# Mutating a nanobody against a Micromonospora CBM6 domain-containing protein

Target, from a Micromonospora CBM6 domain-containing protein: MVTSYEAESAANGLDNIRIFTCSGCSGQQKVGNIGRGMGTLRFNGVTARTGGSATVTIAYVNGESPRVGQVSVNGGPAITLTFPGTGGWSSVGTMVVTVALRPGPNTLTMFNPYSAAPDFDKITVSVR

Starting nanobody (VHH): EVQLVESGGGLVQAGGSLRLSCVASGITLSTTFMAWYRQPPGNERDWVATIYEDFTNYADSVKGRFTVSRDNAKNTLYLQMNSLEPEDTATYYCWDKFRGIWGQGTLVTVSS

The two are predicted to dock like this:
Amino acid sequence: MVTSYEAESAANGLDNIRIFTCSGCSGQQKVGNIGRGMGTLRFNGVTARTGGSATVTIAYVNGESPRVGQVSVNGGPAITLTFPGTGGWSSVGTMVVTVALRPGPNTLTMFNPYSAAPDFDKITVSVR
Amino acid sequence: EVQLVESGGGLVQAGGSLRLSCVASGITLSTTFMAWYRQPPGNERDWVATIYEDFTNYADSVKGRFTVSRDNAKNTLYLQMNSLEPEDTATYYCWDKFRGIWGQGTLVTVSS
């Protein structure tokens, strides 16, 4: 089962972020201003019927040198990811991470207390 | 069940101080990304401060005057507010950024 979740969806926790136009992004929008202990993006309602291991493909934008992003699943320990440059602020790259989901709705929070995280376009979640 | 309960609000004169508390249950504050927000009358909620592990950050408008801290033994988040100004008048909320849970809020009124 494969489900996509847009970063700028009103269903998400859009906390001290900004929505930017992005010609290369799904829906021509992305979520930015994440990091430095301020902006956070929480994907809500990430649903798994039985739970277990899930593959998350993160569509992101980073027009400069690599940025660090943290991911917390259901308020759990941070997963640290390094997001390489994508070649421009409208150029989408992908990052794949494996997470454990609980049955039913889950949250995935994109954050960085220390420095700037990348901008996010969407996530695509694949569960068996 | 997760609950956040704020207290410590009240009426204070400009230049004064207050300490707000946020008592948490159903979560462990020491491992949670927490924030303080405030909602001035007739306005939207504005970010005030964040705390995650040992790292804190503040909105420019409060930096140097407000301090966020946490007592892990009491599972309680604090906001120490010094040098209060009338523009600090708002309902103050604690916020669990990982779970999207707000407290009920506590009103702070700063008179000139």
């Amino acid at each position: 089962m494969v489900t996509s979740y847009e970063a700028e969806s009103a269903a998400n926790g859009l906390d001290n972020i900004r929505i930017f136009t992005c010609s290369g992004c799904s829906g021509q929008q992305k979520v930015g201003n994440i990091g430095r202990g301020m902006g956070t993006l929480r994907f809500n309602g990430v649903t798994a019927r039985t739970g277990g291991s899930a593959t998350v493909t993160i569509a992101y934008v980073n027009g400069e040198s690599p940025r660090v992003g943290q991911v917390s699943v259901n308020g759990g320990p941070a997963i640290t990811l390094t997001f390489p440059g994508t070649g421009g602020w409208s150029s989408v790259g992908t990052m794949v991470v494996t997470v454990a989901l609980r049955p039913g709705p889950n949250t995935l929070t994109m954050f960085n207390p220390y420095s700037a995280a990348p901008d996010f376009d969407k996530i695509t979640v694949s569960v068996r | 069940e997760v609950q956040l309960v704020e207290s410590g609000g009240g009426l204070v004169q400009a230049g004064g101080s207050l300490r707000l508390s946020c008592v948490a249950s159903g979560i462990t504050l020491s491992t949670t990304f927490m924030a303080w927000y405030r909602q001035p009358p007739g306005n939207e909620r504005d970010w005030v401060a964040t705390i995650y592990e040992d790292f804190t950050n503040y909105a420019d408008s409060v930096k140097g005057r407000f301090t966020v801290s946490r007592d892990n033994a009491k599972n309680t988040l604090y906001l120490q507010m010094n040098s209060l100004e009338p523009e600090d008048t708002a309902t103050y909320y604690c916020w669990d950024k990982f779970r999207g849970i707000w407290g009920q809020g506590t009103l702070v009124t700063v008179s000139s």

Every structure and outcome here comes from computational prediction, not measurement. Numbering is sequential along each chain and follows no antibody scheme.

The site spans strands and loops of the target. Its acidic Asp15 is met by nanobody Tyr37 in the framework and by Trp95 and Lys97 in CDR3. The target loop from Arg36 to Met38 lies against nanobody Phe33, Trp47, Thr50 and Asn57. Target Phe111, Pro113 and Tyr114 offer a more hydrophobic surface, covered by nanobody Phe33, Tyr52, Phe55 and Phe98.

Each design is built on the best sequence so far, called the template, and compared with it. All mutations are in the nanobody.

## 1. T50S/Y52S

The CDR2 pair T50S/Y52S is predicted to be very harmful. In the template, Thr50 rests on target Gly37 and hydrogen-bonds to its backbone, while Tyr52 covers target Phe111 and Pro113. The mutant cannot be placed reliably. Serine keeps a hydroxyl but offers little nonpolar surface, so lost packing is a plausible cause, at either position or both.

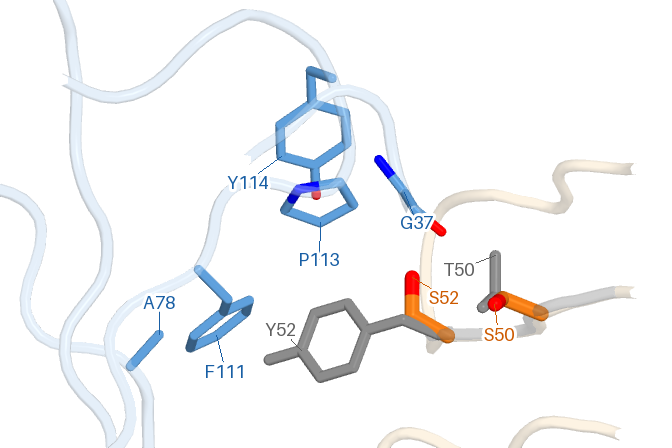
T50S/Y52S overlaid on the template pose near target Gly37, Phe111 and Pro113, with old side chains gray, new ones orange and target residues blue. Here and below, any dashes link polar atoms that lie close in one sampled model; the discussion ignores those that don't recur across predictions.

## 2. F33Y/G100S

With F33Y/G100S the modelled interaction gets stronger, and this design becomes the template. In CDR3, Gly100 only grazes target Arg42, whereas Ser100 hydrogen-bonds to it. In CDR1, Tyr33 keeps the contact with target Phe111 but gives up Gly37 and Thr40. Nanobody Asn57 also moves its hydrogen bond from the backbone of target Arg36 to that of Pro113, and settles against Gly37. The bond to Arg42 is an appealing explanation, but neither mutation can be credited alone.

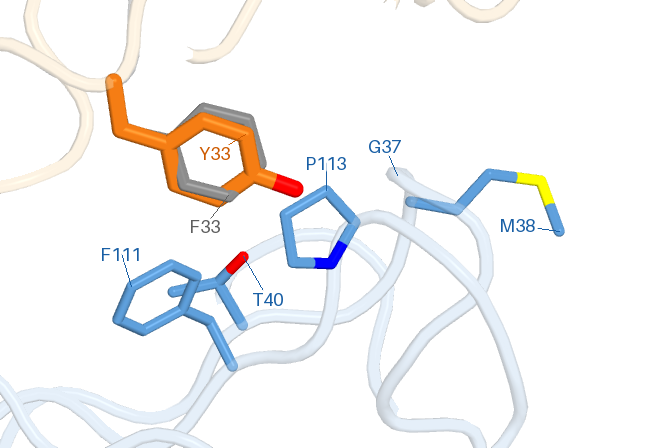
F33Y with target Gly37, Thr40, Phe111 and Pro113.

## 3. K97S/S100A

K97S/S100A, in CDR3, is expected to reduce affinity sharply. Template Lys97 forms a salt bridge with target Asp15 and hydrogen-bonds to Thr40 and the Met38 backbone. Serine is short and uncharged, and alanine at 100 lacks the hydroxyl available to target Arg42. No dependable binding mode emerges, possibly because of both losses.

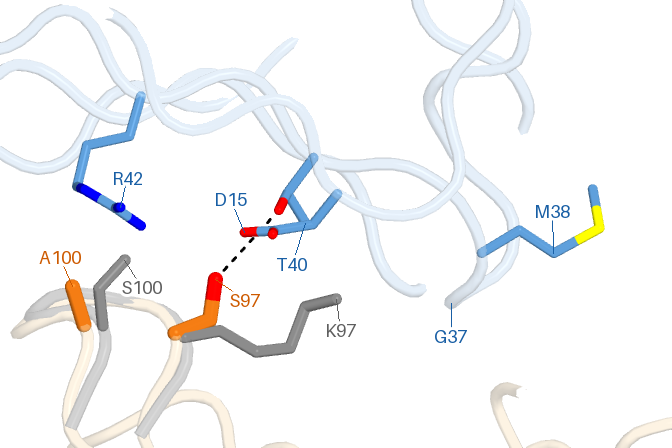
K97S/S100A with target Asp15, Met38, Thr40 and Arg42.

## 4. K97Y

K97Y on its own is predicted to be severely damaging, and leaves the nanobody's placement uncertain. Tyrosine can donate a hydrogen bond, but it cannot replace the salt bridge to target Asp15. Its rigid ring probably also fits poorly where the flexible lysine runs along target Thr40.

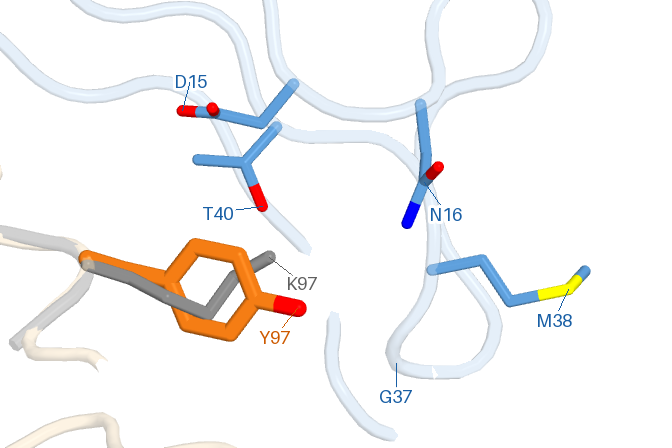
K97Y with target Asp15, Asn16, Met38 and Thr40.

## 5. Y33W/F98E

The modelled interaction gets much weaker with Y33W/F98E. In the template, Tyr33 touches target Phe111, and Phe98 of CDR3 lies across target Ser72, Gly75, Thr109 and Phe111. The mutant has no trustworthy pose. Burying glutamate against this uncharged surface should be costly, and tryptophan may crowd position 33, though the effects cannot be separated.

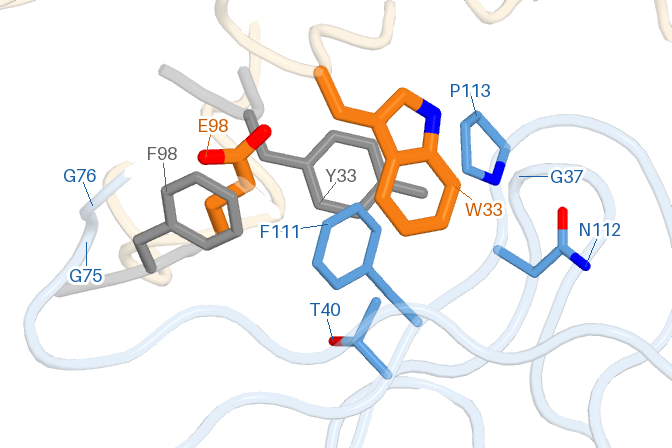
Y33W/F98E with target Thr40, Gly75, Phe111 and Pro113.

## 6. Y52Q/K97T

Y52Q/K97T is predicted to be strongly deleterious. It removes both the CDR2 ring that covers target Phe111 and Pro113 and the CDR3 charge that pairs with target Asp15. No convincing complex results, and either loss might be enough to explain that.

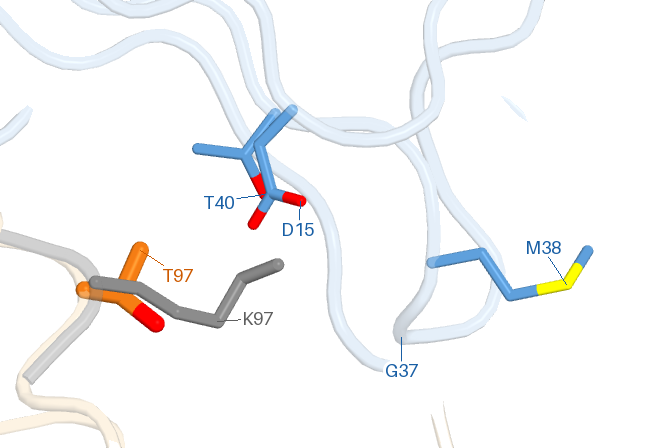
K97T overlaid on the template pose, with target Asp15, Gly37, Met38 and Thr40.

## 7. T31V

In CDR1, T31V is expected to reduce affinity. Thr31 only brushes target Gly75, and valine, which trades the hydroxyl for a methyl, makes no consistent contact with the target. Nanobody Tyr33 even gains a contact with target Pro113. These changes do not explain the decline, and the template keeps Thr31.

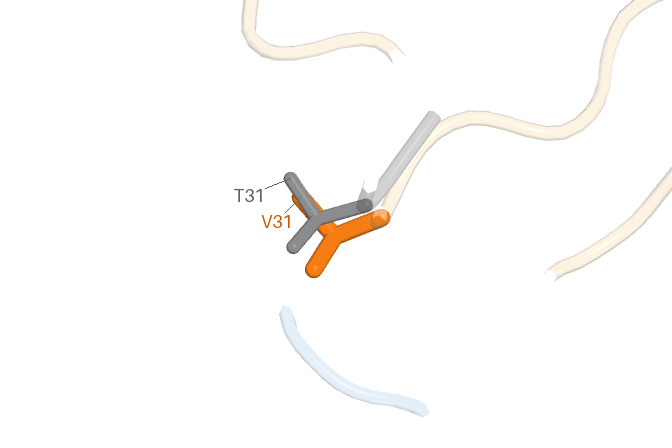
T31V, with no target residue near enough to be drawn.

## 8. Y52L

The single mutation Y52L is predicted to be highly damaging. The template's contacts from Tyr52 to target Phe111 and Pro113 give way to an uncertain pose. Since leucine is hydrophobic, nonpolar character alone seems insufficient here. Flat aromatic rings sit well against proline and phenylalanine, and a branched side chain may not reproduce that fit.

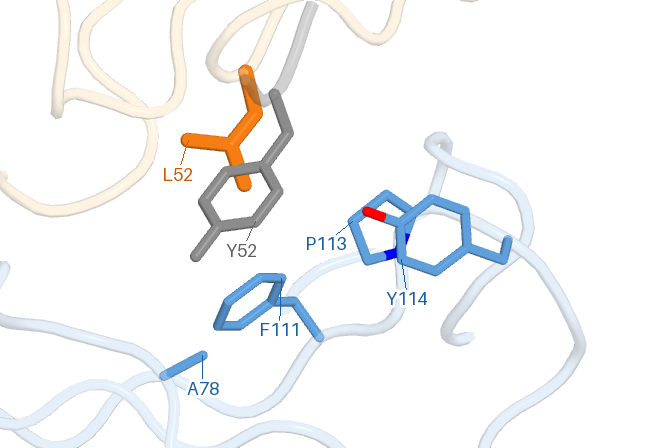
Y52L with target Ala78, Phe111, Pro113 and Tyr114.

## 9. K97R

With K97R the modelled interaction gets weaker, though less drastically than with K97Y. Arg97 keeps the salt bridge to target Asp15 and the bond to the Met38 backbone, and adds one to the Gly37 backbone. However, it loses lysine's hydrogen bond and packing with target Thr40.

Elsewhere, nanobody Tyr33 reaches target Thr40, nanobody Glu53 bonds to target Tyr114, and nanobody Asn57 leaves target Gly37 and Pro113 for the Arg36 backbone. Positive charge appears to preserve the binding mode, while the slimmer lysine probably fits it better.

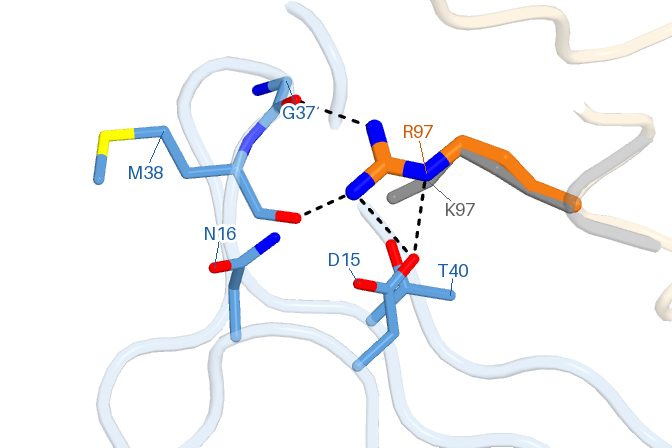
K97R with target Asp15, Gly37, Met38 and Thr40.

## 10. Y33G

A large loss of affinity is expected from Y33G. Glycine removes the ring that leans on target Phe111, and the nanobody no longer has a well-defined position. A gap at the interface and a more flexible CDR1 backbone are both plausible causes.

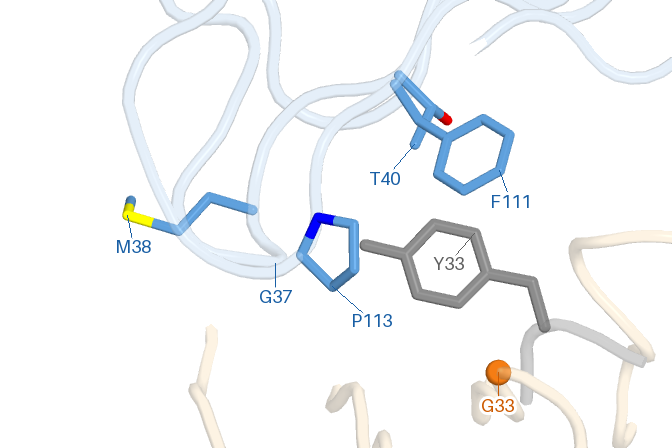
Y33G with target Gly37, Thr40, Phe111 and Pro113.

## 11. Y33I/F98Y

Y33I/F98Y is predicted to be very harmful. Both template residues touch target Phe111, and the mutant's pose is too uncertain to assign new contacts. Isoleucine takes away the aromatic face at 33, while the added hydroxyl at 98 may lack room near target Ser72 and Thr109. Either could be responsible.

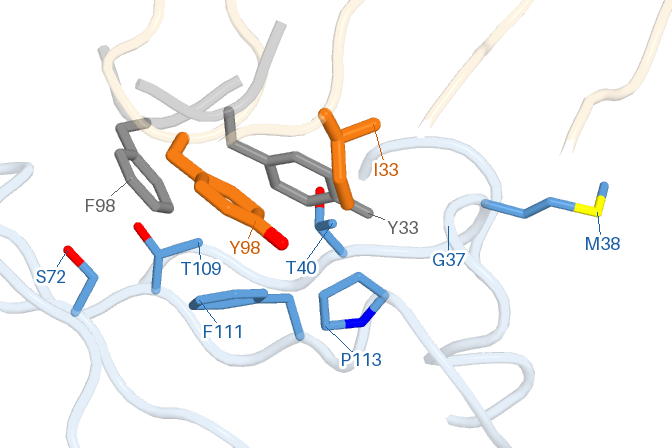
Y33I/F98Y with target Thr40, Ser72, Thr109 and Phe111.

## 12. Y33H/Y52I

Combining Y33H/Y52I makes the modelled interaction far weaker. The tyrosines around target Phe111 become a smaller, more polar ring and a branched aliphatic group, and no reliable arrangement is found. This agrees with Y52L, but says little about histidine at 33 by itself.

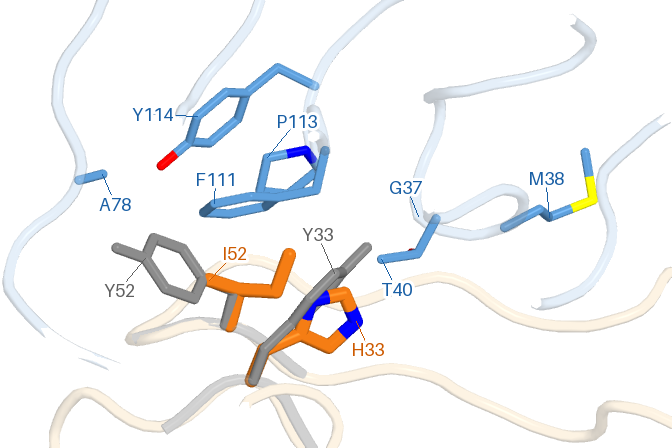
Y33H/Y52I overlaid on the template pose, with target Thr40, Phe111, Pro113 and Tyr114.

## 13. S100Q

S100Q is predicted to be beneficial and is carried forward in the new template. Ser100's hydrogen bond to target Arg42 is replaced by packing of Gln100 against both Arg42 and Gly13. Target Arg42 now bonds to the backbone of nanobody Phe98 and Arg99 instead of Lys97, and nanobody Tyr33 gains contact with target Pro113. The longer side chain seems to cover more surface while letting the CDR3 backbone engage the arginine.

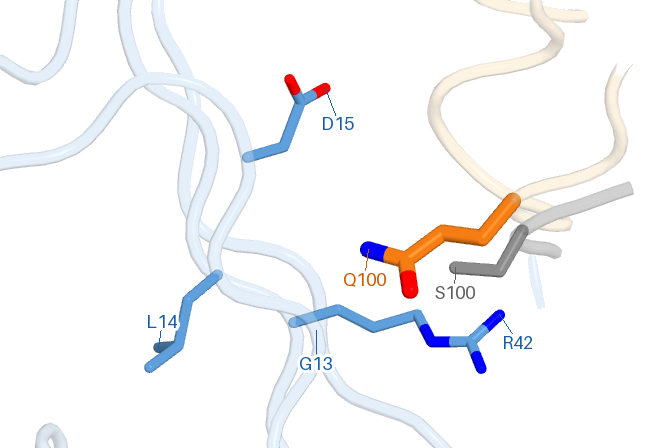
S100Q with target Gly13, Leu14, Asp15 and Arg42.

## 14. Y33T/Q100Y

Y33T/Q100Y is expected to reduce affinity greatly, and yields no credible pose. Threonine is probably too short to replace Tyr33 against target Phe111 and Pro113. Tyrosine may be too bulky where Gln100 meets target Gly13 and Arg42, but this pair cannot establish that.

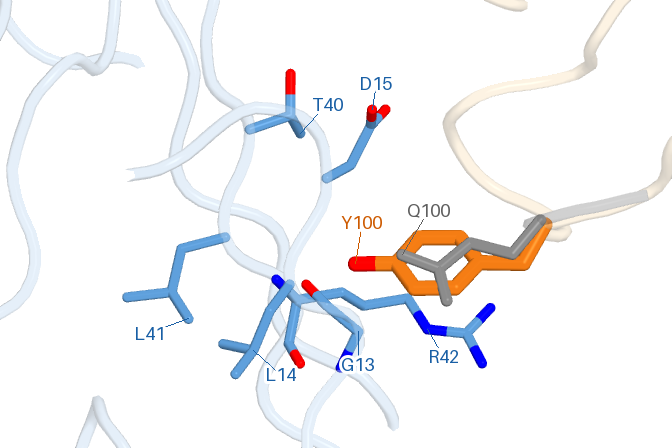
Q100Y overlaid on the template pose, with target Gly13, Asp15, Thr40 and Arg42.

## 15. F98L

F98L is predicted to be strongly deleterious. Leu98 still touches target Ser72, Thr109 and Phe111, but loses Gly75, and its backbone bonds to Thr109 instead of Arg42. Nanobody Arg99 takes up contact with target Gly75, nanobody Tyr52 gains target Tyr114, and nanobody Asn57 loses target Arg36. Much of the interface survives, so the size of the drop suggests that phenylalanine fills this surface, or positions CDR3, in a way leucine cannot.

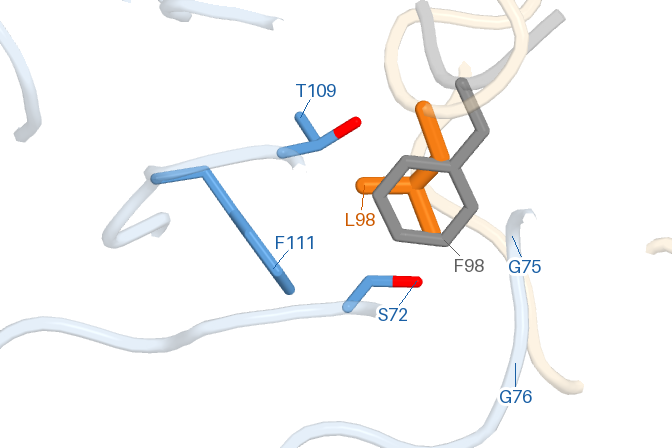
F98L with target Ser72, Gly75, Thr109 and Phe111.

## 16. E53I

The modelled interaction gets much weaker with E53I in CDR2. Glu53 makes only marginal contact with target Tyr114, and Ile53 has no persistent partner on the target. Nanobody Tyr37 gains a hydrogen bond to target Asn16, while nanobody Asn57 exchanges its packing against target Arg36 and Gly37 for a bond to the Arg36 backbone. These shifts do not clearly account for so large an effect.

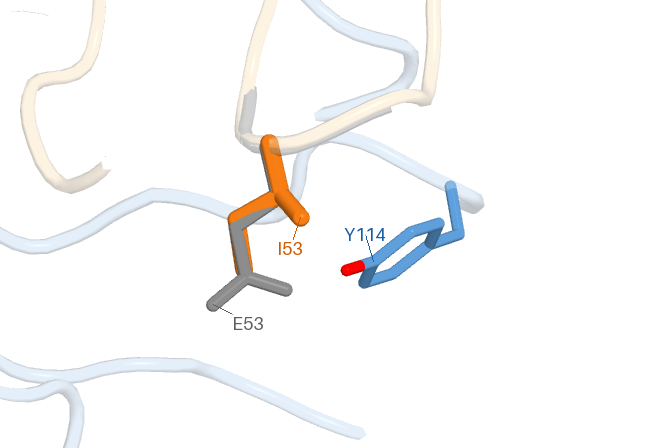
E53I with target Tyr114.

## 17. Y52R/F55Y

Y52R/F55Y is predicted to be severely damaging. In the template, these CDR2 rings cover target Phe111, Pro113 and Tyr114, but the mutant cannot be positioned with confidence. Arginine would put a charge against a largely nonpolar patch, which makes it the likelier culprit, although the extra hydroxyl at 55 is not tested alone.

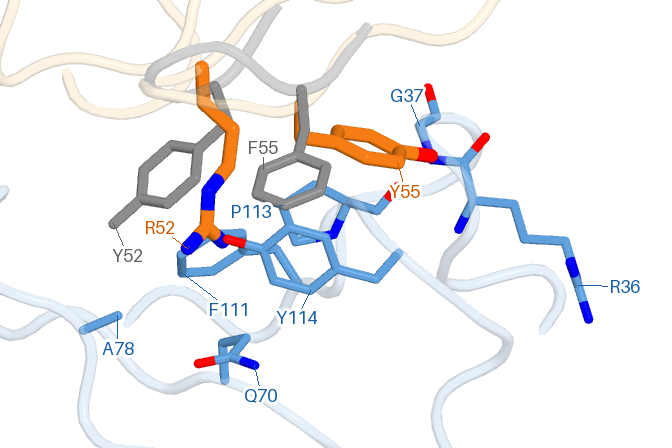
Y52R/F55Y overlaid on the template pose, with target Phe111, Pro113 and Tyr114.

## What this target wants from a binder

The best design overall is design 13: EVQLVESGGGLVQAGGSLRLSCVASGITLSTTYMAWYRQPPGNERDWVATIYEDFTNYADSVKGRFTVSRDNAKNTLYLQMNSLEPEDTATYYCWDKFRQIWGQGTLVTVSS

It differs from the start by F33Y/G100Q, is predicted to bind far better, and has a confidently modelled interface.

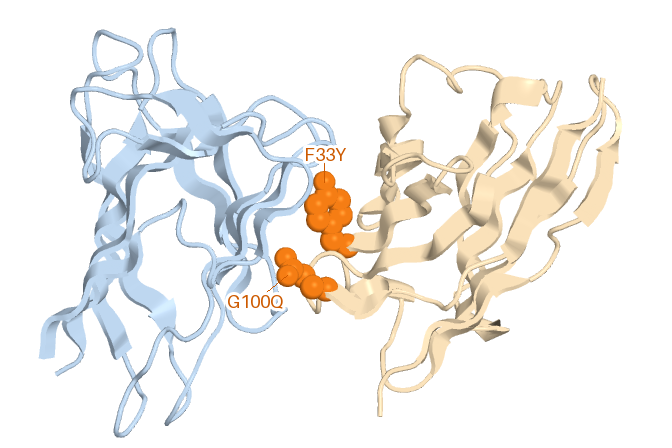
The final complex, with the target pale blue, the nanobody pale orange and the F33Y/G100Q side chains as orange spheres.

The predictions favor lysine at nanobody position 97, where it pairs with target Asp15 and also engages Thr40 and the Met38 backbone. Nanobody Tyr37 and Trp95 add hydrogen bonds to the same aspartate. Even arginine is a poorer substitute at 97.

Around target Phe111 and Pro113, they favor aromatic side chains: nanobody Tyr33, Tyr52 and Phe98. Glycine at 33 and leucine at 52 or 98 each carry a large predicted cost. Nanobody Phe55 extends this cover to target Tyr114, and nanobody Trp47, Thr50 and Asn57 line the target's Arg36 to Met38 loop, though their individual importance is untested.

At nanobody position 100, glutamine is favored over serine, lying against target Gly13 and Arg42 while the neighboring CDR3 backbone bonds to that arginine.

The models argue against removing the charge at 97, trading the interface rings for small, aliphatic or charged groups, and assuming that peripheral residues are free to change. Nanobody Thr31 and Glu53 hardly meet the target, yet the hydrophobic replacement tried at each is expected to reduce affinity.